# Mutating a nanobody against a PqqD family protein

The starting design is a nanobody (VHH) modelled against a PqqD family protein from a Planctomycetaceae bacterium. Every structure and binding outcome here is computed, and none has been measured.

Target: MSSATAAANASMVPSTQRPIPLERRNDLVVKRIEYKGISSYVIKDPVGLKYHRLQQEQYRTLELLDGVRSLDDIKTELQRLFPALHFTLPDVQHLITDFHNKGLV

Starting nanobody: QVQLQESGGGLVQPGGSLRLSCAASGSISRLDVMGWYRQAPGKQRELVAAIRRNGSTNYADSVKGRFTISRDNAKNTVYLQMNSLKPEDTAVYYCTALRLEKFEFYWGQGTQVTVSS

Co-folded model of the target and the binder:
Amino acid sequence: MSSATAAANASMVPSTQRPIPLERRNDLVVKRIEYKGISSYVIKDPVGLKYHRLQQEQYRTLELLDGVRSLDDIKTELQRLFPALHFTLPDVQHLITDFHNKGLV
Amino acid sequence: QVQLQESGGGLVQPGGSLRLSCAASGSISRLDVMGWYRQAPGKQRELVAAIRRNGSTNYADSVKGRFTISRDNAKNTVYLQMNSLKPEDTAVYYCTALRLEKFEFYWGQGTQVTVSS
Repeated sequence: MSSATAAANASMVPSTQRPIPLERRNDLVVKRIEYKGISSYVIKDPVGLKYHRLQQEQYRTLELLDGVRSLDDIKTELQRLFPALHFTLPDVQHLITDFHNKGLV
Repeated sequence: QVQLQESGGGLVQPGGSLRLSCAASGSISRLDVMGWYRQAPGKQRELVAAIRRNGSTNYADSVKGRFTISRDNAKNTVYLQMNSLKPEDTAVYYCTALRLEKFEFYWGQGTQVTVSS
């Protein structure tokens, strides 16, 4: 299967290390809410006229989507920011996909 | 299984315009994001513009108001209209595509854009 060799040459970086071509929308309005010692973020989508509520680690994931960071980069930074939580690559991927489906990225 | 073919690069004077095209072929269903990166010599790659399947867009601050990304879903082609070009826009421009299912990434070979008198 010679096509596999050509594909390997064209794809020299693992997919988890490739920059993700998604970025947080600049027109989102964000308000941080602290309630009973727990922080959450309300995101207003002015185009869709919708509100989304994110927990702190979810919001930080959204902010880390800058078109340069890879999946690995985001997981590494989340683990640094939230050392008491456990992040897997599938968890981060799922969250990014959810952001895309909601129109936040 | 997805091939991206760029065209439209070249040499242009400051203040001029160029239109880049990128045609996707192969297993092209459900490409969730298509877009353009650029890389100038000695600089990191930066996301210039991205467009999703539903038509929504993002732009780098440095190109906002001057560049327009658009997508023809019937032709699976993405375009970058670049107006009011500046020497700082000189770079190799790469077409990219992302299928979020299984996080599959695709890159074109790049096309050179040079803005110089």

Numbering runs sequentially along each chain, not by an antibody scheme.

The nanobody sits across a target loop running from R18 to E23. Its V33, Y37, L47, L98 and F105 gather around target P21, while W107 rests on target P19. From CDR3, F103 reaches target I20, L71, Q93 and I96, and L100 joins CDR1's D32 against target H100. In CDR2, R52 and N58 hydrogen-bond to the target backbone.

Each trial mutates the nanobody and is compared with the parent sequence, the best design up to that point.

## Trial 1: V33I, R52Q and N58R

V33 lies against target P21 and L22, while R52 and N58 bond to the backbone of target V105 and E23, respectively. Together, the mutations are predicted to be neutral, and the parent stays.

I33 keeps the same partners. Q52 retains its bond and adds one to target H100, while R58 forms a salt bridge with target E23 and bonds to the backbone of target D66. These exposed polar contacts may barely repay the cost of displacing water.

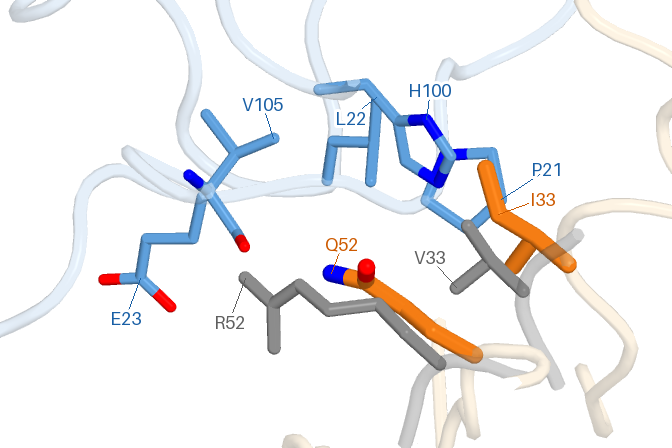
R52Q and V33I near target P21, L22, H100 and V105, with old side chains gray, new ones orange and target residues blue. The close-ups each come from a single predicted structure, whose polar contacts are dashed; a bond that most other predictions lack is treated as absent in the text.

## Trial 2: F103H

F103 nestles among target I20, L71, Q93 and I96. Histidine here is expected to reduce affinity and is dropped.

The model cannot place this variant reliably. Histidine keeps a ring, but a smaller, more polar one, probably a poor match for these largely hydrophobic neighbors.

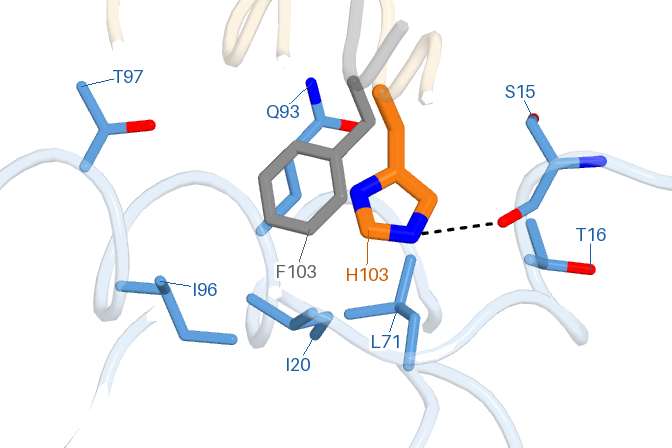
F103H with target I20, L71, Q93 and I96.

## Trial 3: D32H, Y59N and L100I

D32 and L100 both lean on target H100, and Y59 grazes target N26. The combination scores below the parent.

Its binding position is uncertain. Isoleucine's branch near the backbone could disturb CDR3, but any of the three mutations might be responsible.

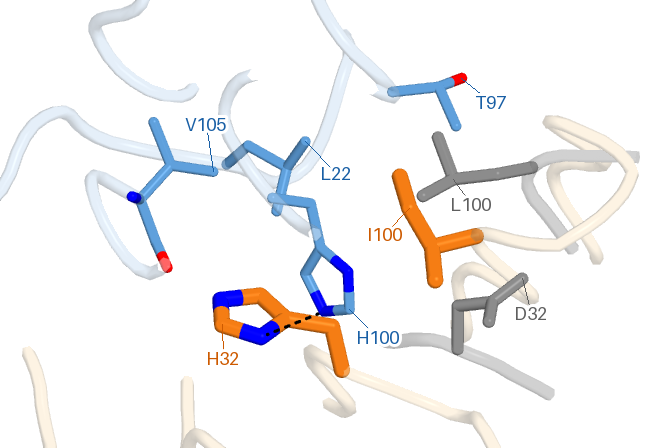
L100I and D32H near target T97 and H100.

## Trial 4: T96I, K102T and F103N

T96 brushes target P21, K102 brushes target Q93, and F103 occupies the patch around target I20 and L71. By the model, this variant is far less likely to bind.

No dependable pose emerges. Losing the phenyl ring is a plausible cause, though this trial alone cannot separate the mutations.

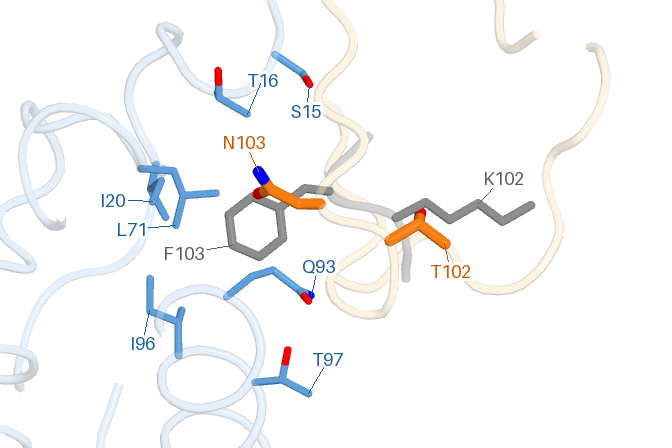
F103N and K102T near target I20, L71, Q93 and I96.

## Trial 5: F103Q

Glutamine replaces the ring that contacts target I20, L71, Q93 and I96. The mutation is predicted to be deleterious.

Again the docking is uncertain. Glutamine has reach, but its amide probably finds too few hydrogen-bond partners to justify burial here.

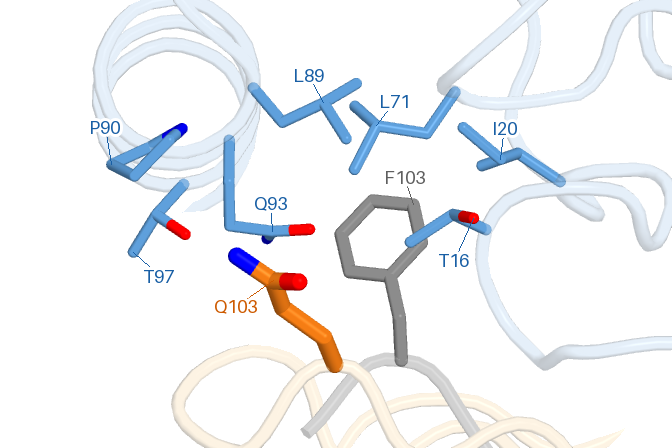
F103Q with target I20, L71 and Q93.

## Trial 6: N58W

N58 hydrogen-bonds to the backbone of target E23. Tryptophan is inferior by the score, so asparagine stays.

The model settles on no convincing arrangement. Since flexible arginine was tolerated in trial 1, the trouble may be tryptophan's rigid bulk at a polar site.

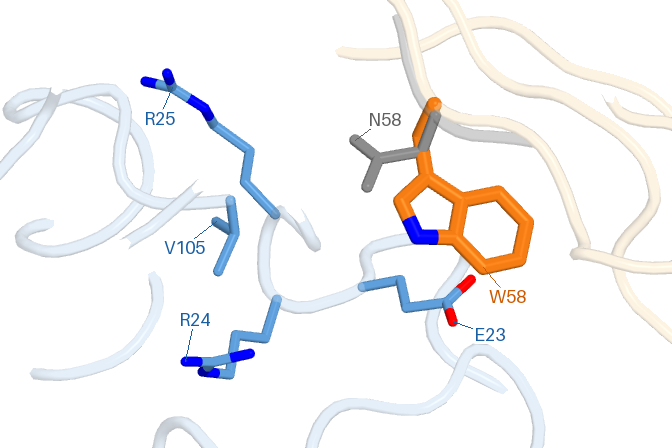
N58W, laid onto the parent's pose, beside target E23, R24 and R25.

## Trial 7: F103N

This time asparagine alone replaces the ring lying against target I20, L71, Q93 and I96. It is expected to reduce affinity sharply.

The complex is poorly defined, and this mutation is enough to produce a loss like that of trial 4. Short and polar, asparagine likely leaves the hydrophobic patch uncovered.

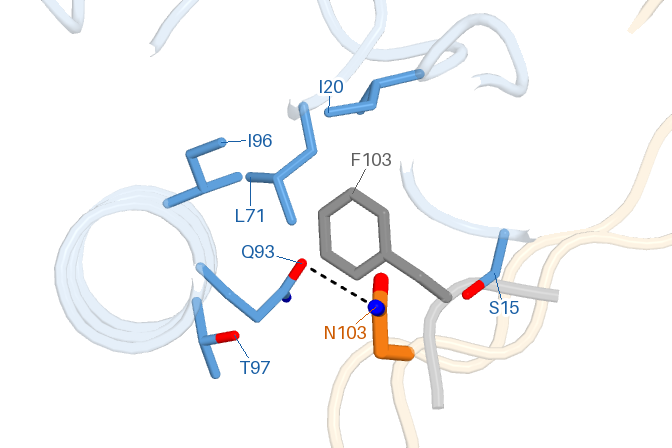
F103N with target I20, L71, Q93 and I96.

## Trial 8: N54D

N54, in CDR2, has no consistent contact with the target. Aspartate is predicted to be beneficial, and N54D enters the parent sequence.

D54 makes no lasting contact either. Elsewhere, nanobody Y37 bonds to the backbone of target L22, R45 meets target P19, and R52 comes near the like-charged target R25. The added negative charge might ease that repulsion, but the contacts offer no clear explanation.

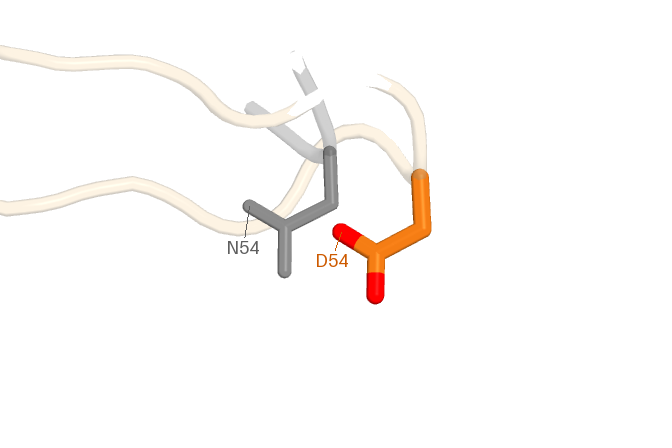
N54D, with no target residue close enough to draw.

## Trial 9: E101R

E101, in CDR3, also lacks a steady partner on the target. With its charge reversed, the design scores far below the parent.

The variant has no trustworthy pose, and direct contacts do not explain the loss. Altered electrostatics or a change in loop shape could be involved.

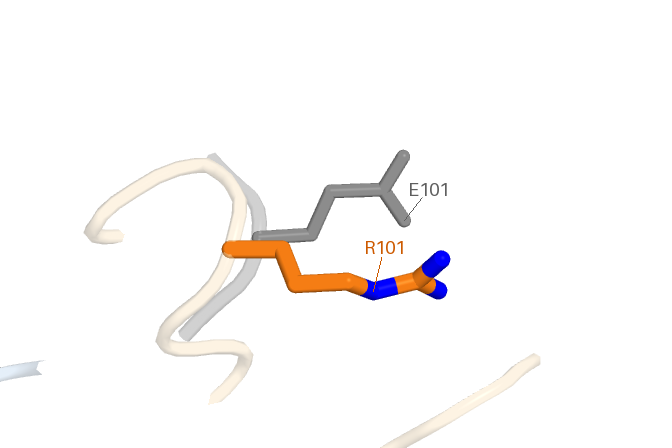
E101R, with no target residue within drawing range.

## Trial 10: F105L

In the current parent, F105 lies along target R18, P19, I20 and P21. Leucine is expected to enhance affinity greatly and is carried forward.

The nanobody shifts. L105 touches target S15, R18 and P21, and its backbone hydrogen-bonds to S15 and R18. Nanobody Y37 trades its bond to the backbone of target L22 for one to I20, and R52 moves clear of target R25. A smaller side chain seems to let the backbone sit more favorably against the target.

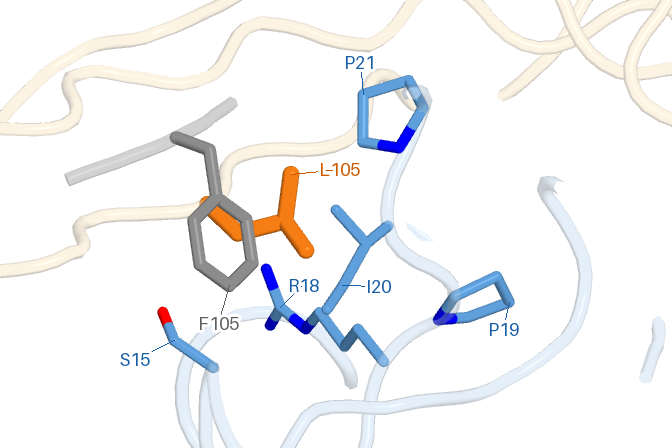
F105L alongside target S15 and R18 through P21.

## Trial 11: L100S, F103Y and L105T

L100 rests on target T97 and H100; F103 on target S15, I20, L71 and Q93; and L105 on target S15, R18 and P21. The triple mutation is predicted to be strongly deleterious and is discarded.

The model cannot dock it with confidence. Each replacement adds a hydroxyl at a previously nonpolar contact, which may be costly, but none can be blamed individually.

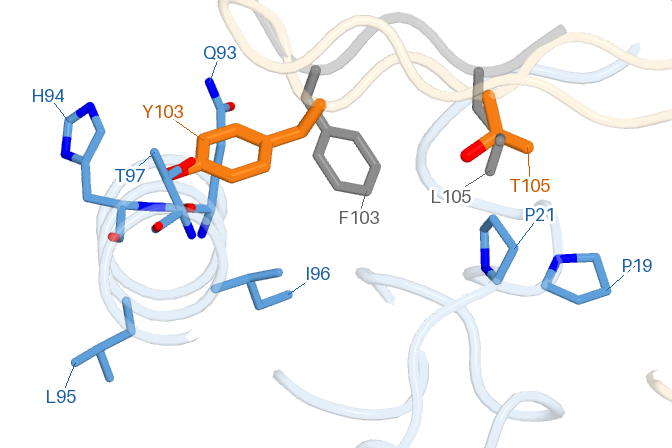
F103Y and L105T, laid onto the parent's pose, near target P19, P21, Q93 and I96.

## Trial 12: L105N

L105 contacts target S15, R18 and P21, bonding to the first two through its backbone. Asparagine scores about level with it, so leucine remains.

N105 preserves those backbone bonds. It loses the packing on target R18 and P21 but hydrogen-bonds to the backbone of R18 and P19. Leucine and asparagine have similar shapes, suggesting that size and backbone placement matter more here than hydrophobicity.

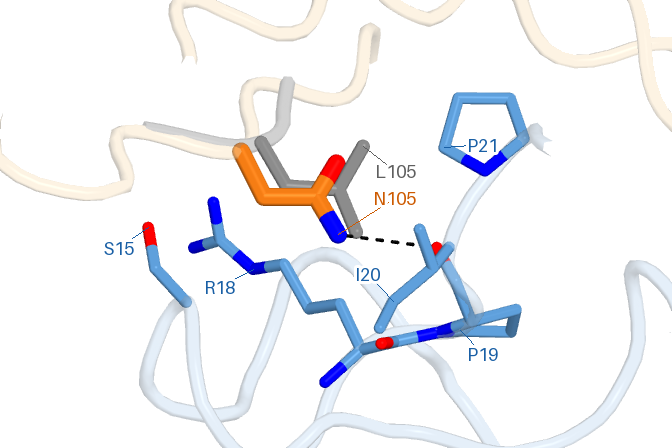
L105N alongside target S15, R18, P19 and P21.

## Trial 13: D32Q

D32 now makes only glancing contact with target H100. The glutamine variant is less likely to bind, by the model, and is set aside.

Q32 does pack against that histidine, and the backbones of nanobody L100 and E101 gain bonds to target Q93. These additions do not account for the decline, though losing a negative charge might contribute.

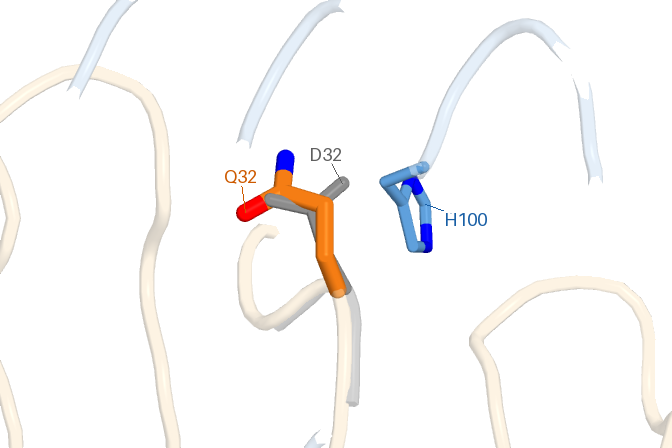
D32Q next to target H100.

## Trial 14: L31M, T96V and K102G

L31 has no persistent target contact, T96 now sits against target P21, and K102 skims target Q93. The combination is superior by the score, and all three mutations join the parent sequence.

Their contacts are essentially unchanged, although nanobody D32 closes on target H100. Valine swaps threonine's hydroxyl for a methyl, which may suit the proline ring, and glycine could help CDR3 turn. The credit cannot be divided among the three.

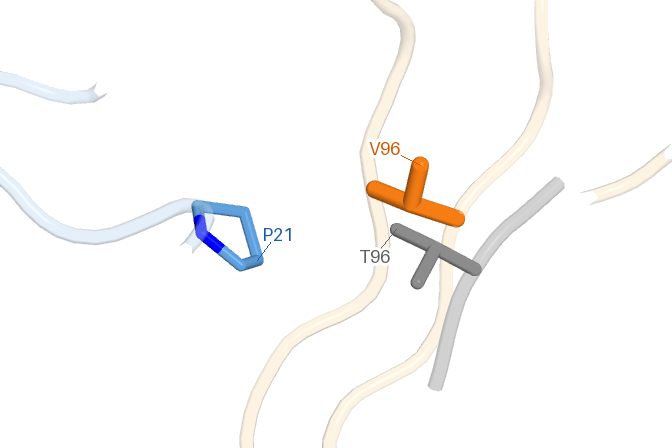
T96V against target P21.

## Trial 15: L98M

L98 covers target P21 and L22. Methionine is expected to reduce affinity, so the parent stands.

M98 keeps both contacts and also reaches target I20. Its longer, more flexible chain may cost more to order, or fit less snugly than branched leucine.

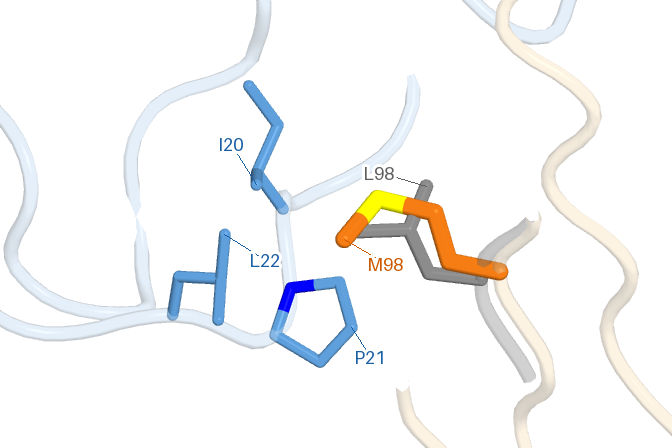
L98M with target I20, P21 and L22.

## Trial 16: G102R

G102 has only a light contact with target Q93. Arginine is predicted to be neutral and is not adopted.

R102 scarcely engages that glutamine either. The side chain probably points toward solvent, and its tolerance argues against a special need for glycine.

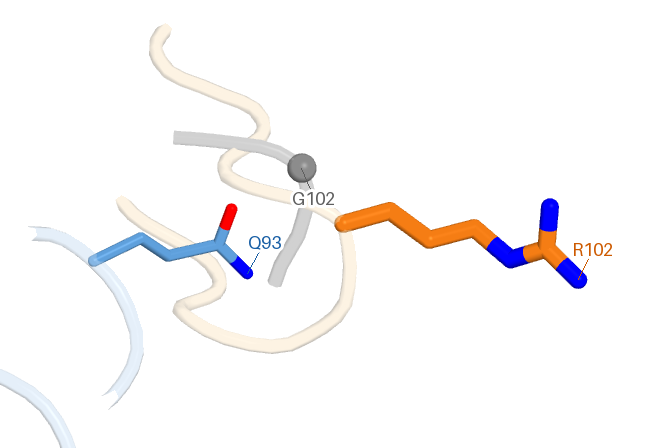
G102R near target Q93.

## The final design

The best design is the one from trial 14, carrying L31M, N54D, T96V, K102G and F105L. It scores far above the start, and its interface is predicted with confidence.

Final nanobody: QVQLQESGGGLVQPGGSLRLSCAASGSISRMDVMGWYRQAPGKQRELVAAIRRDGSTNYADSVKGRFTISRDNAKNTVYLQMNSLKPEDTAVYYCVALRLEGFELYWGQGTQVTVSS

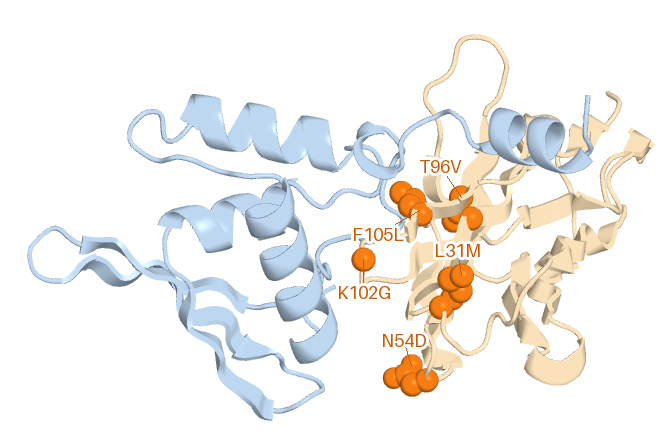
The final complex, with the target pale blue, the nanobody pale orange and the mutated side chains as orange spheres.

## What this target wants

The predictions favor a largely nonpolar cradle for target P19 through L22, built from nanobody V33, Y37, L47, V96, L98 and W107. Y37 also hydrogen-bonds to the target backbone, as does R52. Near target T97 and H100, the favored design retains L100 and D32.

Two CDR3 positions stand out. At 103, the model prefers phenylalanine against target I20 and L71 over every polar replacement tried. At 105, it favors a medium-sized residue, leucine or asparagine, that lets the backbone bond to target S15.

Acidic residues are favored at nanobody positions 32, 54 and 101, for reasons the contacts leave open, while 102 accepts glycine or arginine. The predictions argue against tryptophan at 58, methionine at 98 and arginine at 101, and against assuming that more contacts mean tighter binding.